Engineer: The target is a phage gp6-like head-tail connector protein from Eubacteriales: MLEDIRRYLQITYEDEDTDQVLRGLIERGKQIIDDYAGTPQDYDSEGMPRQLLFDYVRYGRSHALEMFEINFRHDLIALRELAEEKMNENQDTD

The starting antibody Fv is: VH: EVQLVESGGGLVQPGGSLRLSCAASGFTFSDYYIHWVRKAPGKGLEWVARINPYNGRTRYADSVKGRFTISADTSKNTAYLQMNSLRAEDTAVYYCSRGEKILLLEFAYWGQGTLVTVSS VL: DIQMTQSPSSLSASVGDRVTITCRASQDIDIKLAWYQEKPGKAPKLLIYSADTLQSGVPSRFSGSRSGTDFTLTISSLQPEDFATYYCQQYYRYPLTFGQGTKVEIK

Predicted starting complex, target first:
């Protein structure tokens, strides 16, 4: 995850202070996106949760996190809708 | 002011079809869900369907799946309920309501309703 | 599906009475419960959401509470305009479901 985020942000040099900031943003981003979706998400497979996490970290590095939910509102809503569909598909006990 | 106005109700025979409209104003149409909720005579409220006007995604109650289709035209700020293969038990006042997409799905805003009667 | 069981189905009361209506969810719904008032010929009106939060413009004689999966609507002093049918509704999971309703009538 960290190396993929570094690649996405075009960070080519090693710096532990930068890496610690990225790790913090990654963990916070996962918590926020999971909360929107209403269930834990897969960030290792290519897909919407992974892209949203990368964009969350990008906004965090630019000190623009207040704009993340505004700019990605429709994507976060779509993520929740897809998660709801998956939960319904797995509910066979009725 | 938030306004929702239903229209298109009427008398239809069993097996027939009818299309309801929900004209919305006073808010950004694509920012909210539009729901249909119905009340049958002598019965309670039943949630029927919902649409996300931004992306067209829908959900339906089991009682109407395969027979009803909810849709939206964002250029007209209007949602529609196409009702096919109508049955006597579909007789109800049909309301549209605006719903939040995140956090809260309660119904704070309702139209005045339109009556659908399915009878021979 | 989450079933909402409302009781009583009807009650008779006088102006000034304290009225209590209960609603039970068939499974945990957190606090995601709303109460509505319906009068003949009018759309339902939201009274309470999040189990106990009063909607703007609703009189303070209305209140809500929760104990596990049991939810209560209370009218502390019934007024003439409160004679109506009341519905609970869960919004925890699709399909959204309502209780059967409680008709509050003049004694």
């Amino acid at each position: 995850m960290l190396e993929d985020i570094r690649r996405y942000l075009q960070i080519t040099y090693e710096d532990e202070d930068t890496d610690q900031v990225l790790r913090g943003l990654i963990e916070r981003g996962k918590q926020i996106i999971d909360d929107y979706a209403g269930t834990p998400q897969d960030y290792d497979s290519e897909g919407m949760p992974r892209q949203l996490l990368f964009d969350y970290v990008r906004y965090g590095r630019s000190h623009a996190l207040e704009m993340f939910e505004i700019n990605f509102r429709h994507d976060l809503i779509a993520l929740r809708e897809l998660a709801e569909e998956k939960m319904n598909e797995n509910q066979d006990t009725d | 002011e938030v306004q929702l106005v239903e229209s298109g109700g009427g008398l239809v025979q069993p097996g027939g079809s009818l299309r309801l409209s929900c004209a919305a104003s006073g808010f950004t149409f694509s920012d909210y869900y539009i729901h249909w909720v119905r009340k049958a005579p002598g019965k309670g409220l039943e949630w029927v369907a919902r649409i996300n006007p931004y992306n067209g995604r829908t959900r339906y109650a089991d009682s109407v799946k395969g027979r009803f289709t909810i849709s939206a035209d964002t250029s007209k700020n209007t949602a529609y309920l196409q009702m096919n293969s109508l049955r006597a038990e579909d007789t109800a006042v049909y309301y549209c309501s605006r719903g939040e997409k995140i956090l809260l799905l309660e119904f704070a805003y309702w139209g005045q309703g339109t009556l659908v009667t399915v009878s021979s | 599906d989450i079933q909402m069981t409302q009781s009583p189905s009807s009650l008779s009361a006088s102006v000034g009475d304290r009225v209590t209506i209960t609603c039970r969810a068939s499974q945990d719904i957190d606090i995601k419960l709303a109460w509505y008032q319906e009068k003949p010929g009018k759309a339902p009106k939201l009274l309470i959401y999040s189990a106990d939060t009063l909607q703007s413009g609703v009189p303070s004689r209305f209140s809500g509470s929760r104990s596990g999966t049991d939810f209560t609507l209370t009218i502390s002093s019934l007024q003439p305009e409160d004679f109506a049918t009341y519905y609970c509704q869960q919004y925890y999971r699709y399909p959204l479901t309502f209780g059967q309703g409680t008709k509050v009538e003049i004694k």

Where is the site?

Analyst: On a mostly helical surface comprising target D35 to G38 and residues between E69 and Q91. Every structure and outcome here is predicted, with no measurement behind it. HC and LC mark the binder's heavy and light chains, each numbered sequentially; unprefixed residues are the target's.

Engineer: What does HC I102L do?

Analyst: Predicted binding is about the same. Both isomers rest against Y36 and I77, and the starting design remains the current lead.

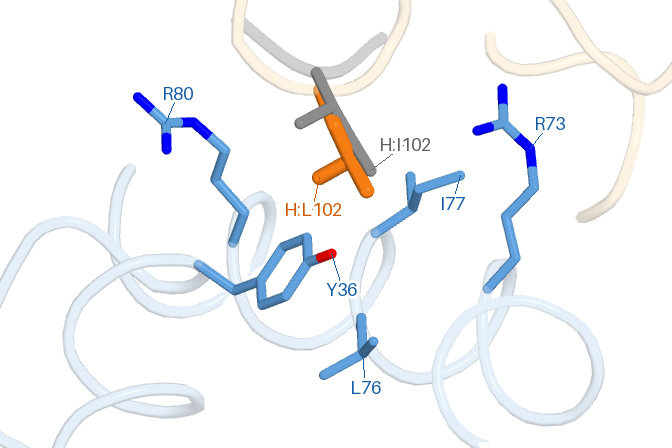
HC I102L beside Y36, L76 and I77, with the old side chain gray, the new one orange and target residues blue. Throughout, dashed lines are the polar contacts of just the one model drawn; the description keeps to bonds found in a majority of the models.

Engineer: And HC R50G?

Analyst: It is predicted to bind worse and is dropped. The CDR-H2 arginine only grazes E81, and the mutant cannot be placed reliably, so contacts explain little.

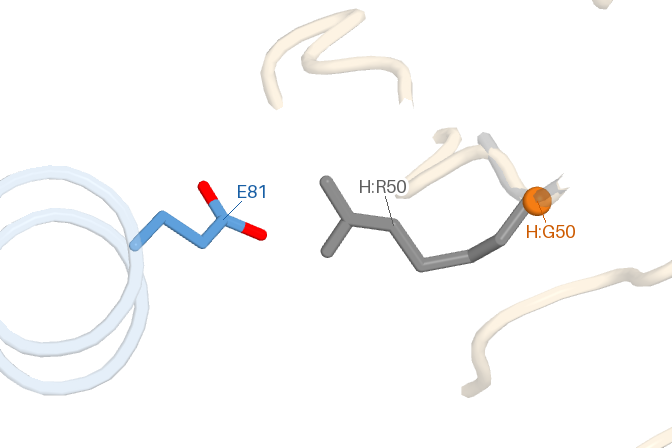
HC R50G near E81, overlaid on the earlier design's pose.

Engineer: What about HC Y33W + LC Y91E + LC Y94G?

Analyst: This candidate is a better predicted binder and becomes the current lead. In CDR-H1, tryptophan keeps tyrosine's hydrogen bond to E81 while its larger ring also covers I77 and R80. In CDR-L3, LC E91 brushes R80, and LC G94 trades packing against E84 for a backbone hydrogen bond to N88. HC D31 also gains contacts with R73 and H74. No mutation can be credited alone.

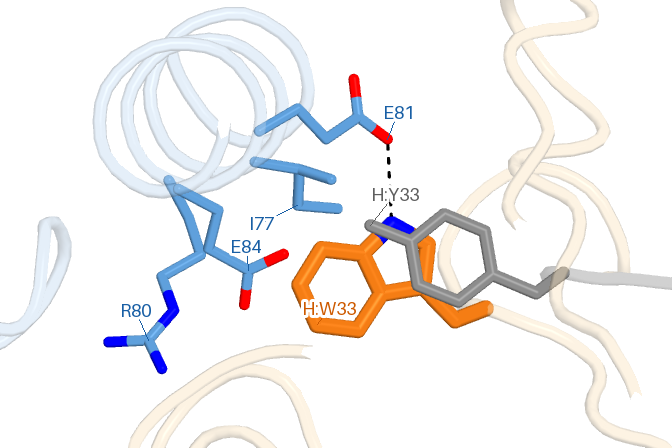
HC Y33W with I77, R80, E81 and E84.

Engineer: How does LC R93L fare?

Analyst: It is predicted to strengthen binding and is kept. Arginine lies against M87 and hydrogen-bonds to Q91; leucine gives up that bond and nestles against E84 and M87. A compact nonpolar group probably suits the methionine and the glutamate's carbon stem.

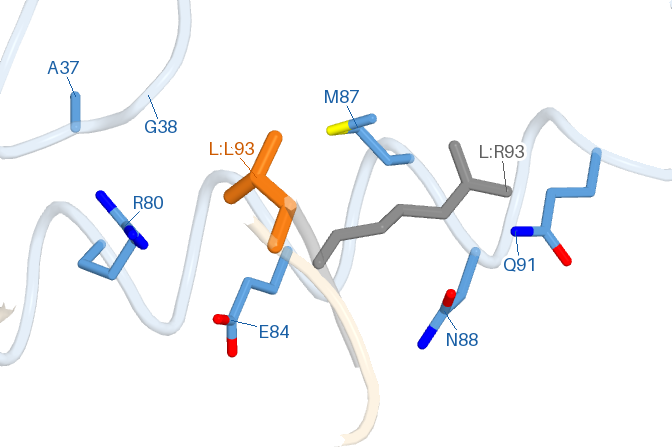
LC R93L with E84, M87 and Q91.

Engineer: What does HC I102L do in this background?

Analyst: It is predicted to bind better and joins the current lead. This CDR-H3 position now reaches Y36, R73, L76 and I77 with either isomer, and leucine loses contact with E69. That does not explain the gain, though leucine's shape may fit the altered surroundings better.

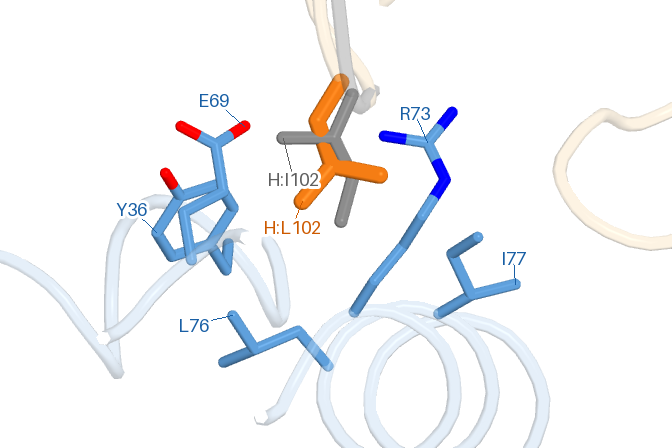
HC I102L with Y36, E69, R73, L76 and I77.

Engineer: And LC Y92R?

Analyst: It gives a poorer predicted binder and is set aside. Tyrosine skims G38 and R80, whereas arginine makes a backbone hydrogen bond to R80. However, HC L102 loses R73 and HC L103 loses Y36, which may outweigh that bond.

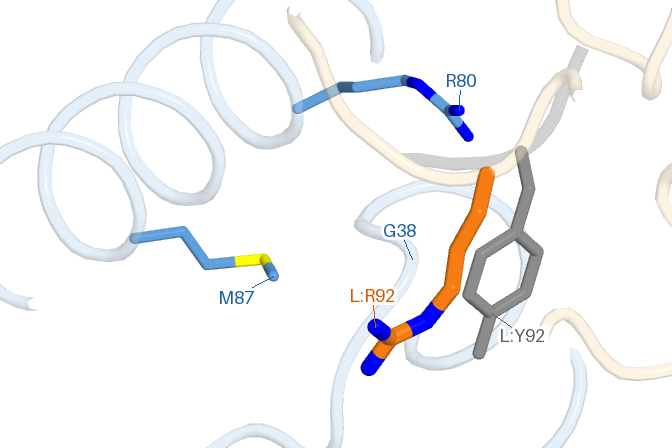
LC Y92R with G38, R80 and M87.

Engineer: What happens with HC Y32F + HC Y54R + HC L102A?

Analyst: The candidate is predicted to bind far worse, so the current lead stands. HC F32 still only grazes R73, and HC R54 keeps contact with H74, adding a hydrogen bond. Alanine, though, gives up leucine's packing against Y36, R73, L76 and I77. Uncovering that largely nonpolar patch is the likeliest cause, although it is not isolated.

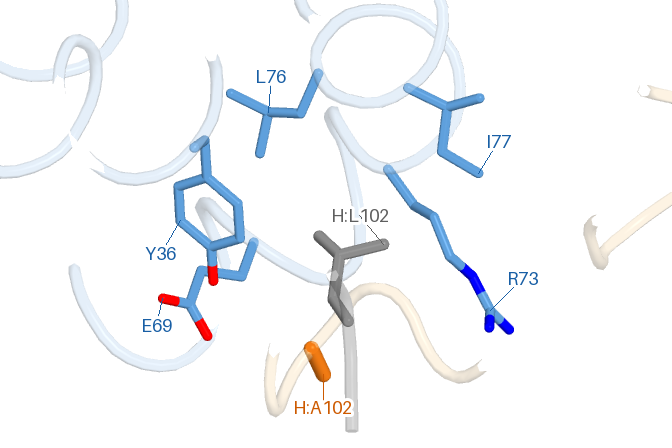
HC L102A with Y36, E69, R73, L76 and I77.

Engineer: How about HC D31W + HC R57W + LC L93Q?

Analyst: It is a far poorer predicted binder and is discarded. In the current lead, HC D31 hydrogen-bonds to R73 and H74, HC R57 forms a salt bridge with E81, and LC L93 lies against G38, E84 and M87. The mutant has no dependable pose, so disruption of these contacts is only an inference.

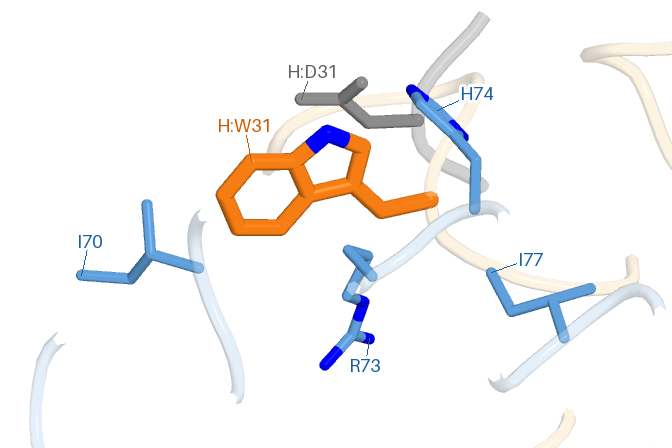
HC D31W with I70, R73, H74 and I77.

Engineer: And HC W33E + HC K101H + LC P95L?

Analyst: Together they are predicted to weaken binding greatly, and none is kept. The ring spanning I77, R80 and E81 gives way to a negative charge beside E81, and LC E91 ends up near E84. The other two mutated positions have no stable target contact before or after. Lost packing and repulsion are plausible causes, though removing proline could also reshape CDR-L3.

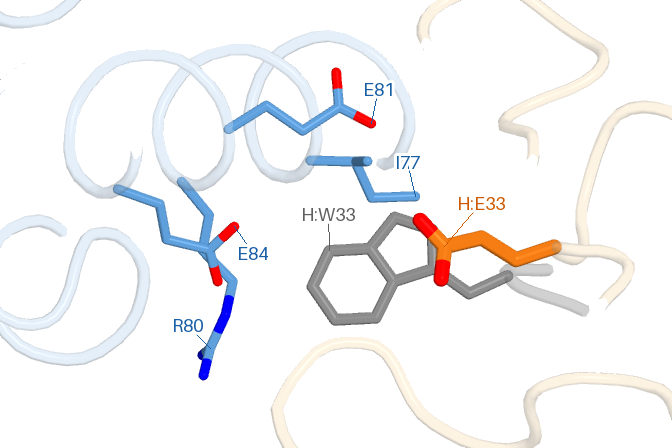
HC W33E with I77, R80, E81 and E84.

Engineer: What of HC N52Y + HC N55F + HC L102V?

Analyst: This is predicted to bind far worse, leaving the current lead in place. Both asparagines hydrogen-bond to E81; their aromatic replacements settle around H74 instead, and HC W33 loses its own E81 bond. Valine keeps R73 and I77 but misses Y36 and L76. New salt bridges, HC R50 to E81 and HC R57 to E85, apparently cannot compensate.

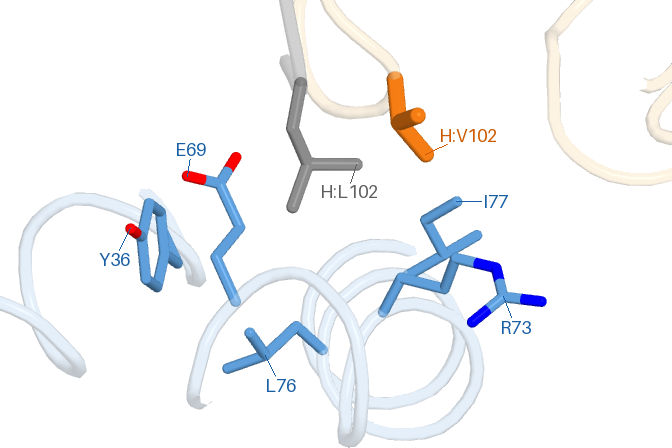
HC L102V with Y36, R73, L76 and I77.

Engineer: What does LC D30N do?

Analyst: It is predicted to weaken binding and is not adopted. The CDR-L1 aspartate sits near the similarly charged D35, while asparagine makes no lasting contact. Relieving repulsion would ordinarily help, so the contacts do not explain this result.

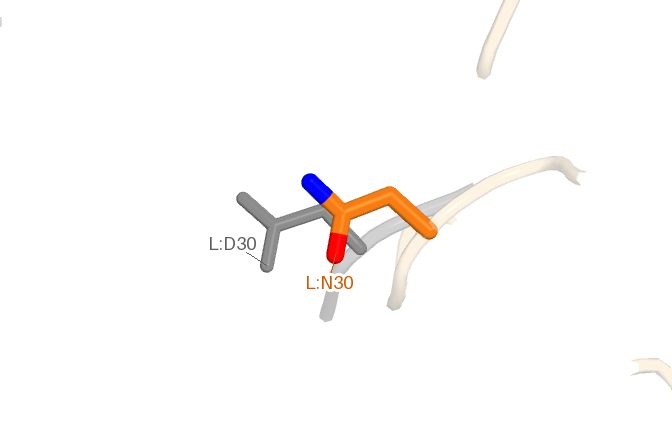
LC D30N, with no target residue close enough to draw.

Engineer: And HC N52D + LC L93R + LC G94Y?

Analyst: The result is a far poorer predicted binder, which is dropped. Its placement is uncertain, so the new contacts are unknown. Aspartate replaces a hydrogen-bond donor to E81 with a potentially repelling charge, and the LC mutations restore starting residues, removing the leucine against G38, E84 and M87. Any of these could contribute.

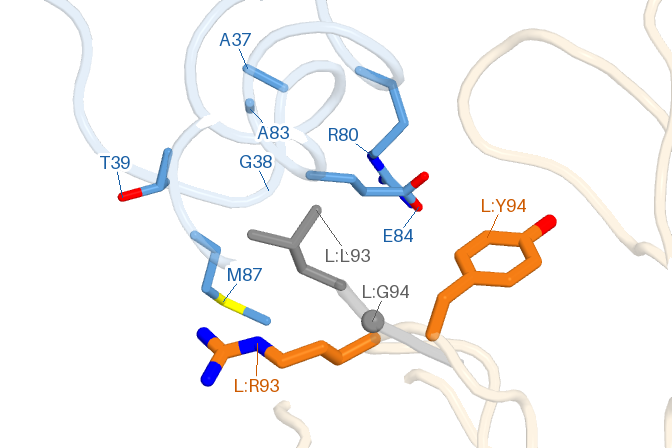
LC L93R + LC G94Y near G38, E84 and M87, overlaid on the earlier design's pose.

Engineer: How does HC S30T + HC Y32L + LC Y92R fare?

Analyst: It is predicted to bind better and becomes the current lead. LC R92 again makes a backbone hydrogen bond to R80, but now also forms a salt bridge with D35, as does LC K32. LC G94 gains a backbone bond to E84. The new HC residues touch the target only lightly, and HC positions 30 and 31 lose hydrogen bonds to H74. Since LC Y92R alone is unfavorable, the HC mutations matter, perhaps by letting the Fv settle differently.

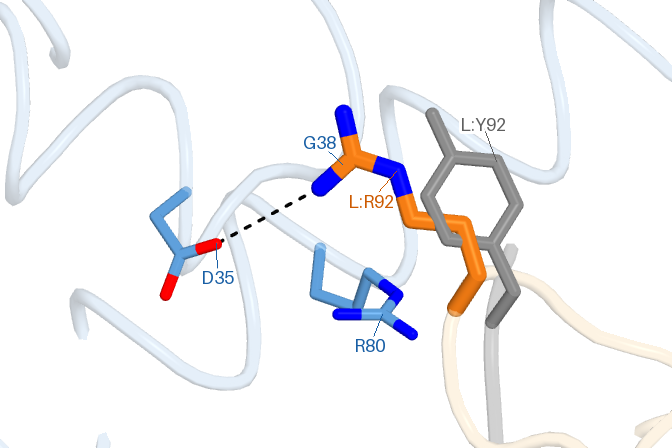
LC Y92R with D35, G38 and R80.

Engineer: What about HC L103S + LC L93G + LC G94S?

Analyst: That is a poorer predicted binder and is not retained. HC S103 stays against Y36 and hydrogen-bonds to its backbone, but lacks leucine's reach to I77 and R80. LC G93 gives up G38, E84 and M87, while LC S94 touches E84 without the backbone bond. Losing nonpolar surface probably costs more than the new bond returns.

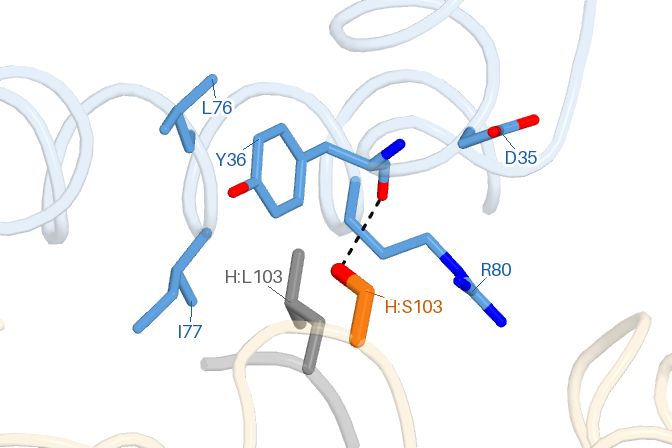
HC L103S with Y36, I77 and R80.

Engineer: And HC L32V + HC L103R + LC R92F?

Analyst: They are predicted to weaken binding greatly, so the current lead stays. HC V32 loses light contacts with R73 and I77, HC R103 no longer holds Y36, I77 or R80, and LC F92 cannot form the D35 salt bridge. Arginine may be unwelcome beside R80, but the effects cannot be separated.

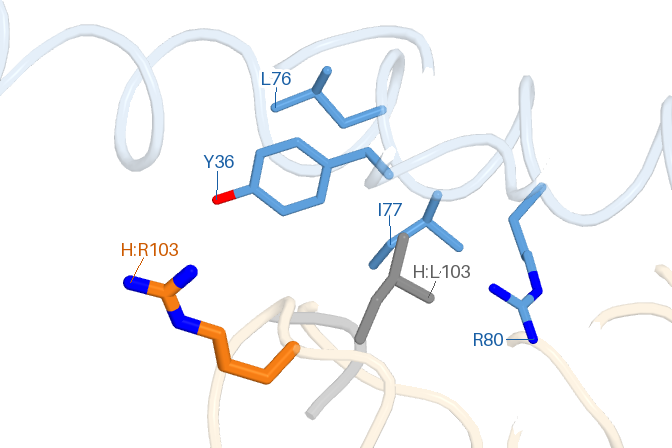
HC L103R with Y36, L76, I77 and R80.

Engineer: Which design is best overall?

Analyst: The current lead, a far better predicted binder than the start, with a confidently modelled interface. It carries HC S30T + HC Y32L + HC Y33W + HC I102L + LC Y91E + LC Y92R + LC R93L + LC Y94G.

Its sequence is: VH: EVQLVESGGGLVQPGGSLRLSCAASGFTFTDLWIHWVRKAPGKGLEWVARINPYNGRTRYADSVKGRFTISADTSKNTAYLQMNSLRAEDTAVYYCSRGEKLLLLEFAYWGQGTLVTVSS VL: DIQMTQSPSSLSASVGDRVTITCRASQDIDIKLAWYQEKPGKAPKLLIYSADTLQSGVPSRFSGSRSGTDFTLTISSLQPEDFATYYCQQERLGPLTFGQGTKVEIK

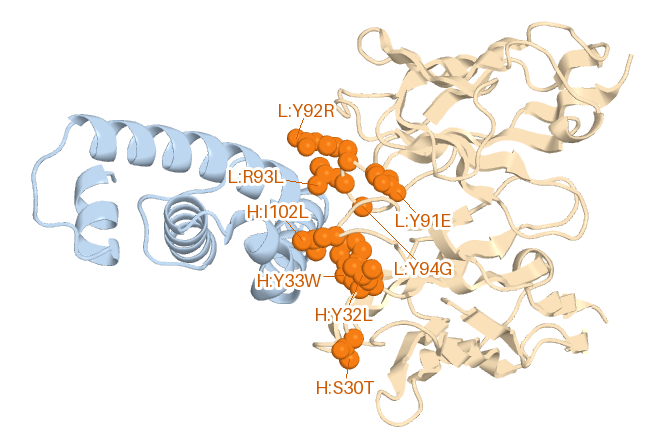
The final complex, with the target pale blue, the binder pale orange and side chains that differ from the start as orange spheres.

Engineer: What does this target want from a binder?

Analyst: The predictions favor nonpolar packing bordered by partners for the target's acids. Leucines at HC 102 and 103 cover the patch around Y36 and I77, tryptophan at HC 33 spans I77, R80 and E81, and leucine at LC 93 meets M87. E81 takes hydrogen bonds from HC W33, HC N52 and HC N55. Positive side chains pair with the other acids: HC R50 and HC R59 with E84, and LC K32 and LC R92 with D35, although LC R92 is favored only alongside the accompanying CDR-H1 mutations.

The predictions disfavor small or polar replacements for those leucines, acids facing E81, and aromatics in place of its asparagine partners, though that evidence comes mostly from combined mutations. Single mutations also argue for keeping HC R50 and LC D30, for reasons their contacts leave unclear.